# Reshaping a nanobody against a Deinococcus GAD-like domain

On the GAD-like domain-containing protein from Deinococcus, the nanobody covered a surface with three parts: a hydrophobic patch on and beside a set of strands, a turn rich in proline and glycine, and the helical end of the chain.

Target sequence: MSRLDEAIEMFREDFKPAKPFKSISEQGLNCLPEEWQAFFREVGIASRKDGFIWTVDPSDYTWLLELFDLDMTPVARNSFADFYMIDKTGTLYSFLPQYRQMDRASSNAILSIAALGTKSTTDDPETLKRHKIEMKAGHRTAYDTCYCLRPIIPLGGSEEESELYVGDVKAYLELIAQATS

Starting nanobody: QVQLVESGGGVVQPGRSLRLSCAASGSTSSIRVMGWYRQAPGKQRELVASIIVGSGITNYADSVKGRFTISRDNSKNTMYLQMNSLKPEDTAVYYCYAFVAGPVKPGVPSGEYYWGQGTQVTVSS

Predicted starting complex, target first:
């Protein structure tokens, strides 16, 4: 089993994948280095933990790159519209639009694929707790929706005090970008 | 880099109005959000209102909705807070703020907040 196959298997073992929502598009594959292409061919576009984490087709998110002037490729997001991005080498970064914060999460493509499958990379305890509260209240999100803060943090909101609602992820980040770009 | 100066505070009776102004100077073209916080004695600072400079989209605290209106005159780099139907609970020092966005890159500061020195509003009979 190759080192890449091992990393993909770690992703699958650490998440109990639901049936894939869809296959990645050819346009999305063309955005990715070879290791990440292999990952998406095996995993597809899918969610974990009732929509807490989604793998995303990069071709569905070209608008994100324009909104924030990014030169990275989105590969996943959480239900609060925080993103996992990769650079040209396939190295994983986290991007938090509400805070305009970008941080490196791993060191190369293979390690980044394995890291995306680990709780320490994806499961911030407070964020997962908020997700579970919304799920218990019957508020569900899908591939193109997220839990939105009202007011957004740039307008004086906070994760503790802002109201949450289910909204379109593109519209939500367009609002955030207007306040931060 | 950005300096903010509030004015328009004072002492008024309940039910009356005041209009606060916040004049911005310096590198004002890079301001993305402006707004108002207030702080009463012994209490934490709280958001009152905010506005996105480019779009004019606003946000208000529930305690002031329908009574206060935030606006901005882009030609004068001045933000206003029209405070109608004032209540004793509105008594506080009012601070304007501005947010200036930075680039989104690893290891680069994301942006910066600037604050005024505050103006006192007192609502009492």
């Amino acid at each position: 089993m190759s080192r890449l196959d091992e990393a993909i298997e770690m992703f699958r073992e650490d998440f109990k994948p639901a049936k894939p929502f869809k296959s990645i598009s050819e346009q999305g594959l063309n955005c990715l280095p070879e290791e990440w292409q292999a990952f998406f061919r095996e995993v597809g576009i899918a969610s974990r933990k009732d929509g807490f984490i989604w793998t995303v087709d990069p071709s569905d998110y070209t608008w994100l790159l324009e909104l924030f002037d990014l030169d990275m490729t989105p590969v996943a997001r959480n239900s609060f519209a925080d993103f996992y991005m990769i650079d040209k080498t396939g190295t994983l970064y986290s991007f938090l639009p509400q805070y305009r914060q970008m941080d490196r999460a791993s060191s190369n493509a293979i390690l980044s694929i394995a890291a995306l499958g680990t709780k320490s990379t994806t499961d911030d305890p407070e964020t997962l707790k908020r997700h579970k509260i919304e799920m218990k209240a019957g508020h569900r999100t899908a591939y193109d929706t997220c839990y939105c803060l009202r007011p957004i943090i740039p307008l004086g909101g906070s994760e503790e005090e802002s109201e949450l609602y289910v909204g379109d992820v593109k519209a939500y980040l367009e609002l955030i970008a207007q306040a931060t770009s | 880099q950005v300096q903010l100066v509030e004015s328009g505070g004072g002492v008024v009776q309940p039910g009356r109005s005041l209009r606060l102004s916040c004049a911005a100077s310096g590198s004002t073209s890079s301001i993305r959000v402006m707004g108002w916080y207030r702080q009463a004695p012994g209490k934490q600072r709280e958001l009152v209102a905010s506005i996105i400079v480019g779009s004019g989209i606003t946000n208000y605290a529930d305690s002031v909705k329908g009574r206060f209106t935030i606006s901005r005159d882009n030609s004068k780099n001045t933000m206003y807070l029209q405070m109608n139907s004032l209540k004793p609970e509105d008594t506080a020092v009012y601070y304007c703020y501005a947010f200036v966005a930075g680039p989104v890159k690893p290891g680069v500061p994301s942006g910066e907040y600037y604050w005024g020195q505050g103006t006192q509003v007192t609502v009492s009979s």

All structures and binding outcomes here were predicted by computer, and none was measured. Numbering runs sequentially along each chain rather than following an antibody scheme. Each mutant was made from, and compared with, the best design so far, called the baseline. Residues belong to the nanobody unless marked as the target's.

## R32K + G54S

In CDR1, R32 rested against the target's last residue, S181, and hydrogen-bonded to its backbone. G54 in CDR2 had no consistent partner.

The mutant ranked better and became the baseline. K32 kept both interactions, while S54 grazed target Q178. Such similar contacts did not explain the gain, and neither swap could be credited alone.

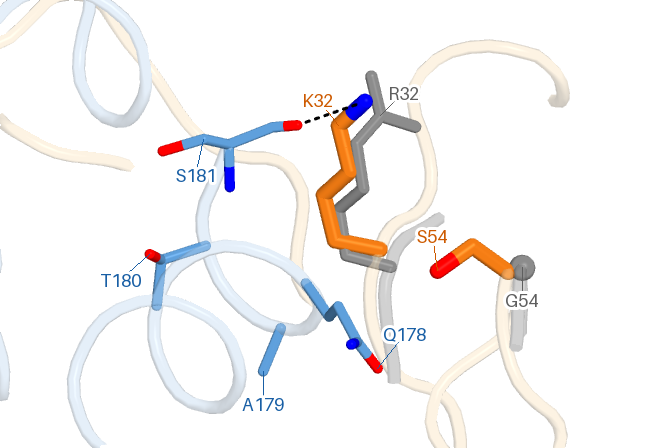
R32K + G54S near target Q178 and S181, with old side chains gray, new ones orange and target residues blue. These views use one predicted model apiece and draw its polar contacts as dashes; the text counts only contacts that most of the models share.

## V33I + I52V

V33 in CDR1 touched target A179, and I52 in CDR2 lay against target L155, Q178 and A179.

The ranking was essentially unchanged, so the baseline stayed. I33 additionally reached target P154 and L155, whereas V52 lost target Q178. Adding a carbon at one site may have offset removing one at the other.

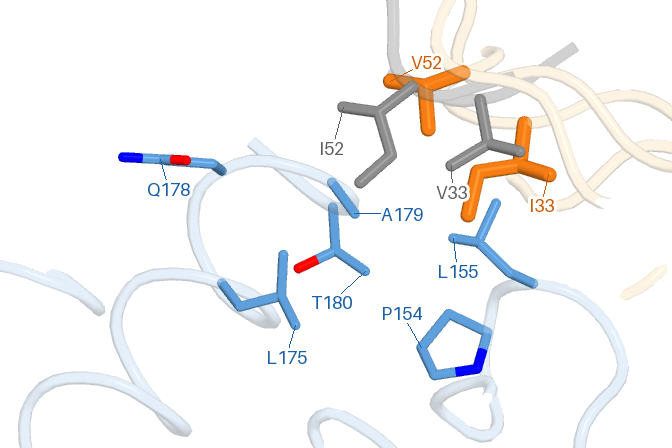
V33I + I52V beside target P154, L155, Q178 and A179.

## K32Y

Tyrosine replaced the lysine that touched and hydrogen-bonded to target S181.

This mutant underperformed badly in silico and was dropped. No reliable binding pose emerged. A rigid ring may have fitted the target's chain end less easily than flexible lysine or arginine.

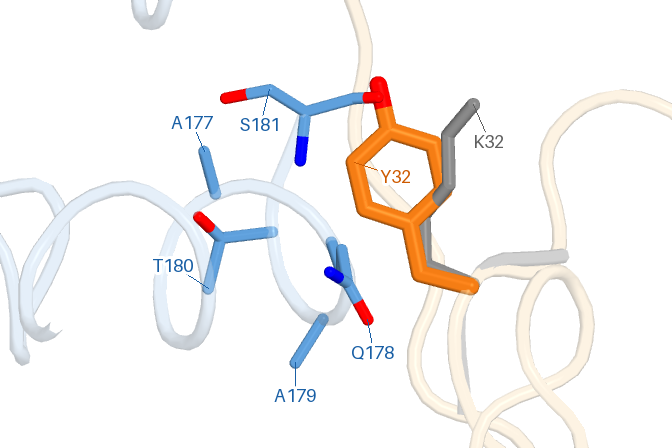
K32Y overlaid on the earlier pose, near target T180 and S181.

## F99M

F99 in CDR3, which lay against target R100, became methionine.

The swap was expected to hurt binding and was not kept. M99 only brushed target A179, suggesting that a flexible hydrophobic chain filled this space less well than a broad ring.

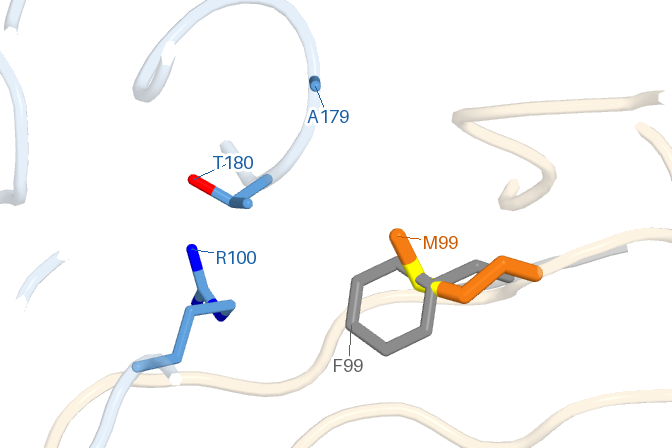
F99M with target R100, A179 and T180.

## V33L + V104K

V33 contacted target A179, while V104 in CDR3 sat among target L70, F95 and M102.

The pair ranked far worse and was discarded, with no dependable pose to inspect. Burying lysine's charge in a hydrophobic patch was a plausible cause, although V33L could have contributed.

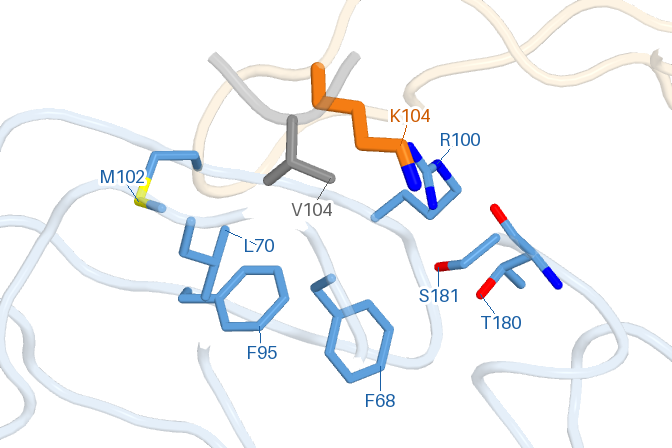
V104K overlaid on the earlier pose, among target L70, F95 and M102.

## V108A + S110A

Both swaps fell in CDR3. V108 had no lasting contact, while S110 leaned on target R100 and bonded to it through its own backbone.

Predicted to bind more tightly, this mutant became the baseline. A108 remained without a partner, and A110 met target Q101. Elsewhere, framework Y37 gained a hydrogen bond to the backbone of target G156, and K32 traded its bond to target S181 for contact with target T180. The smaller side chains may have let the nanobody settle differently, but their separate roles were unresolved.

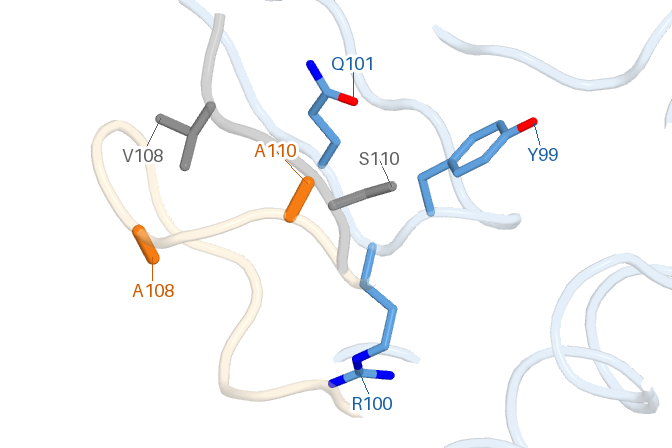
V108A + S110A near target R100 and Q101, with the old binder overlaid on the new pose.

## K32N

K32, now against target T180, was shortened to a neutral asparagine.

The mutant ranked worse, so lysine stayed. N32 kept that contact and bonded to the backbone of target S181, but Y37 and Y97 lost interactions with target G156. The gain at the chain end apparently came at the expense of the turn.

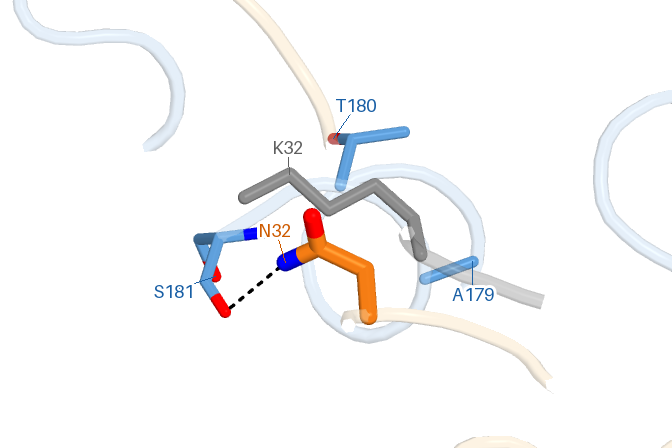
K32N beside target A179, T180 and S181.

## A101Q + K105I

In CDR3, A101 and K105 made only glancing contact with target R100 and M102, respectively.

Binding was predicted to be much weaker, and both swaps were dropped. The nanobody could not be placed with confidence. Glutamine may have crowded the interface, or isoleucine may have altered the loop's shape.

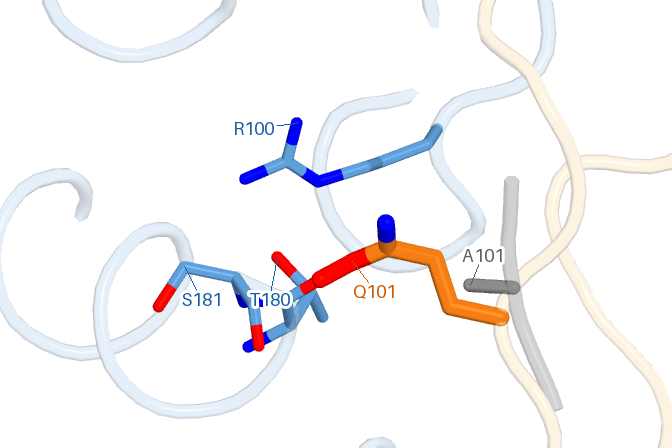
A101Q near target R100, T180 and S181.

## K32R + F99H

K32 touched target T180, and F99 now lay against target P154 and T180.

This combination ranked far worse and was set aside. R32 reached target A179 and S181, but H99 merely skimmed target A179, and Y37 lost its hold on target G156. Polar histidine was probably a poor substitute for phenylalanine, though the arginine's share was unknown.

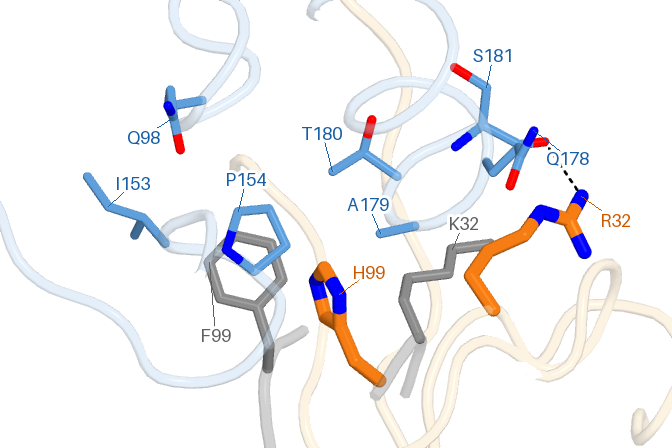
K32R + F99H with target P154, A179, T180 and S181.

## V104H

Histidine replaced the valine nestled among target L70, F95, R100 and M102.

The swap was expected to hurt greatly and was rejected. No trustworthy pose was found. This single change suggested that the mostly nonpolar pocket could not accommodate a larger, polar side chain, consistent with the earlier mutant carrying V104K.

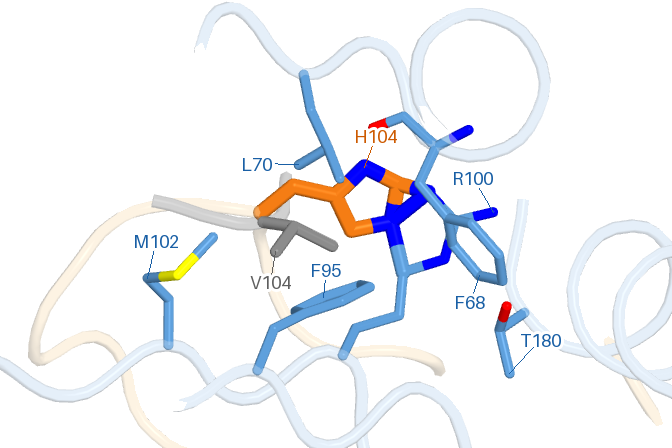
V104H among target L70, F95, R100 and M102.

## S50N + G111N

S50 in CDR2 lightly touched target L155. G111 in CDR3 shared a backbone-to-backbone hydrogen bond with target Y99.

The mutant heavily underperformed the baseline in silico and was not retained. Its placement was uncertain. A side chain at 111 may have disturbed the backbone pairing, or N50 may have crowded the target's turn.

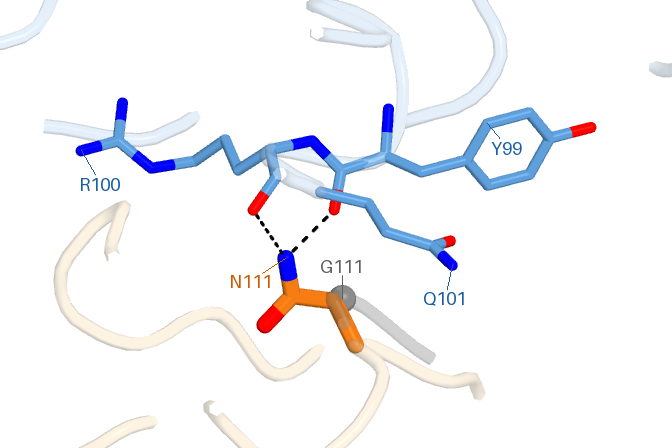
G111N beside target Y99, R100 and Q101.

## G102F + V104H

The backbone of G102 in CDR3 hydrogen-bonded to target R100, and V104 occupied the hydrophobic pocket.

Together the swaps ranked far worse, gave no convincing pose and were dropped. Because V104H alone had done likewise, the result revealed little about G102F.

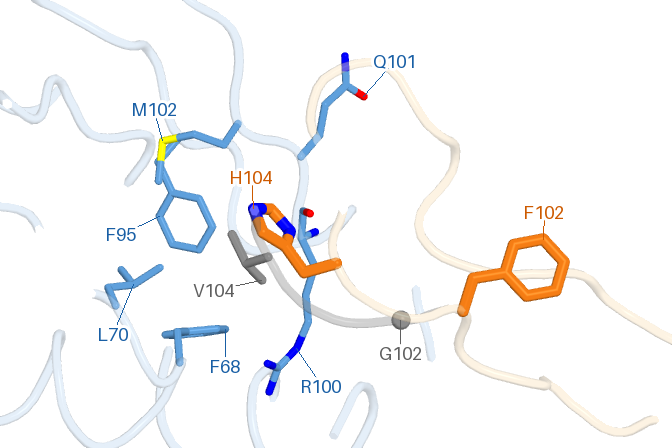
G102F + V104H near target L70, F95, R100 and M102.

## Y113K

Y113 in CDR3 lay against target I153 and G156 and hydrogen-bonded to both backbones.

Lysine outperformed tyrosine in silico, giving a new baseline. K113 still touched target I153 and now bonded to the backbone of target G157. Y37 gained bonds to the backbones of target L155 and G157, although L47 and I52 lost contacts. Lysine's slender chain may have let the turn approach Y37, while its amine suited exposed carbonyl oxygens.

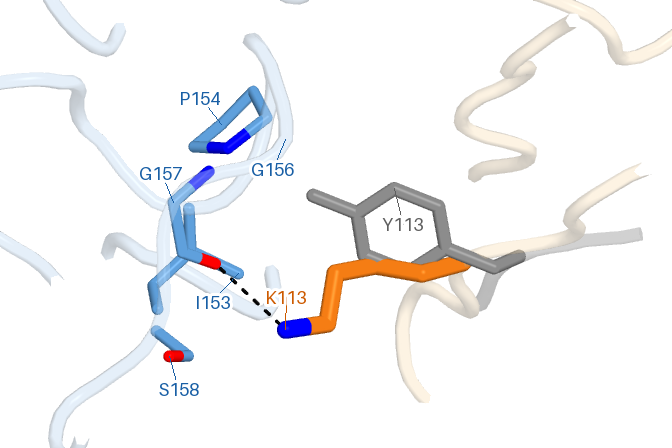
Y113K with target I153, G156 and G157.

## G111Y

Tyrosine replaced the glycine whose backbone paired with target Y99.

Much weaker binding was predicted, so glycine stayed. Y111 pressed against target Y99 without the backbone bond, and Y37 and Y97 lost interactions at the turn. As the mutant carrying G111N had hinted, this position probably needed glycine's small size or backbone freedom.

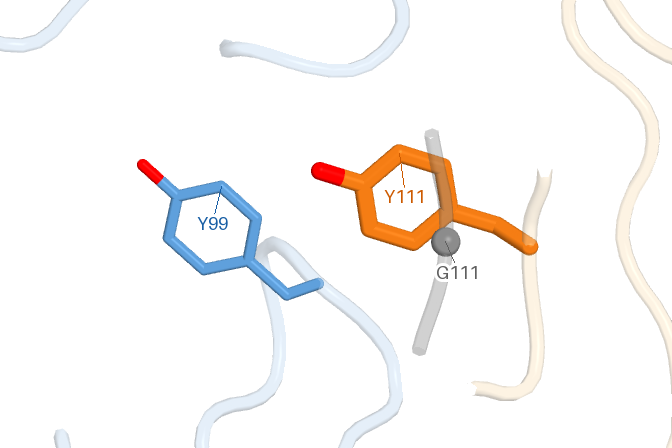
G111Y beside target Y99.

## F99Y + K113Y

F99 contacted target P154 and T180, while K113 engaged target I153 and G157.

The mutant ranked far worse, leaving the baseline in place. Y99 on the nanobody kept only target T180, Y113 found no stable partner, and Y37 lost its bond to target L155. Undoing Y113K probably accounted for some of the loss, and the added hydroxyl at 99 may have fitted poorly near the target's proline.

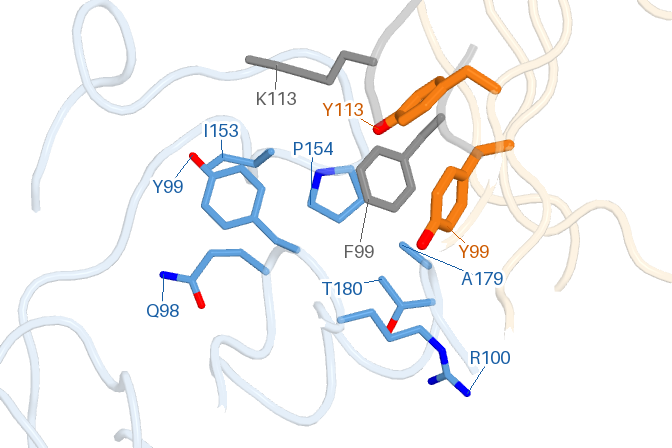
F99Y + K113Y near target I153, P154 and T180.

## The resulting design

The best design carried R32K + G54S + V108A + S110A + Y113K. It ranked far better than the starting nanobody, and its interface was predicted with confidence.

Final sequence: QVQLVESGGGVVQPGRSLRLSCAASGSTSSIKVMGWYRQAPGKQRELVASIIVSSGITNYADSVKGRFTISRDNSKNTMYLQMNSLKPEDTAVYYCYAFVAGPVKPGAPAGEKYWGQGTQVTVSS

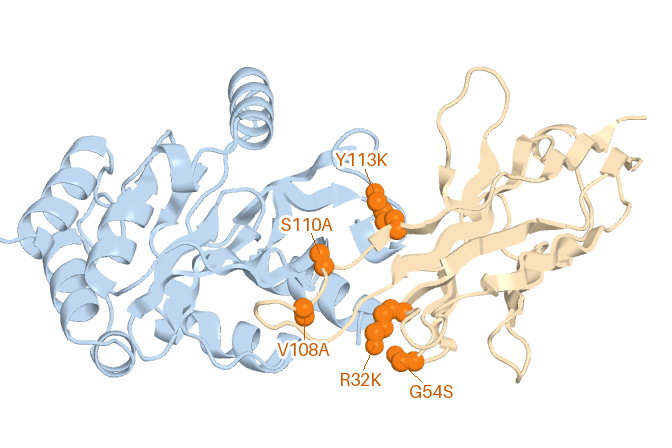
The final complex, with the target pale blue, the nanobody pale orange and changed side chains as orange spheres.

## What this target wanted

At the strands, the predictions favored compact nonpolar residues: V104 against target L70, F95 and M102, and P106 against target M72, Y93 and M102. G102 and G111 supplied backbone hydrogen bonds, and small A110 met target Q101.

Around the turn, they favored side chains able to hydrogen-bond to the target's backbone, namely Y37, Y97 and K113, with framework R45 forming a salt bridge to target E161. Phenylalanine at 99 linked target P154 and T180. At the chain end, lysine was the preferred residue at 32, V33 and I52 covered target A179, and S54 bonded to target S181.

The predictions argued against large polar or charged residues at 104, a side chain at 111, tyrosine or asparagine at 32, and replacing F99. They also cautioned against gaining a local contact while loosening the hold of Y37 and Y97 on the turn.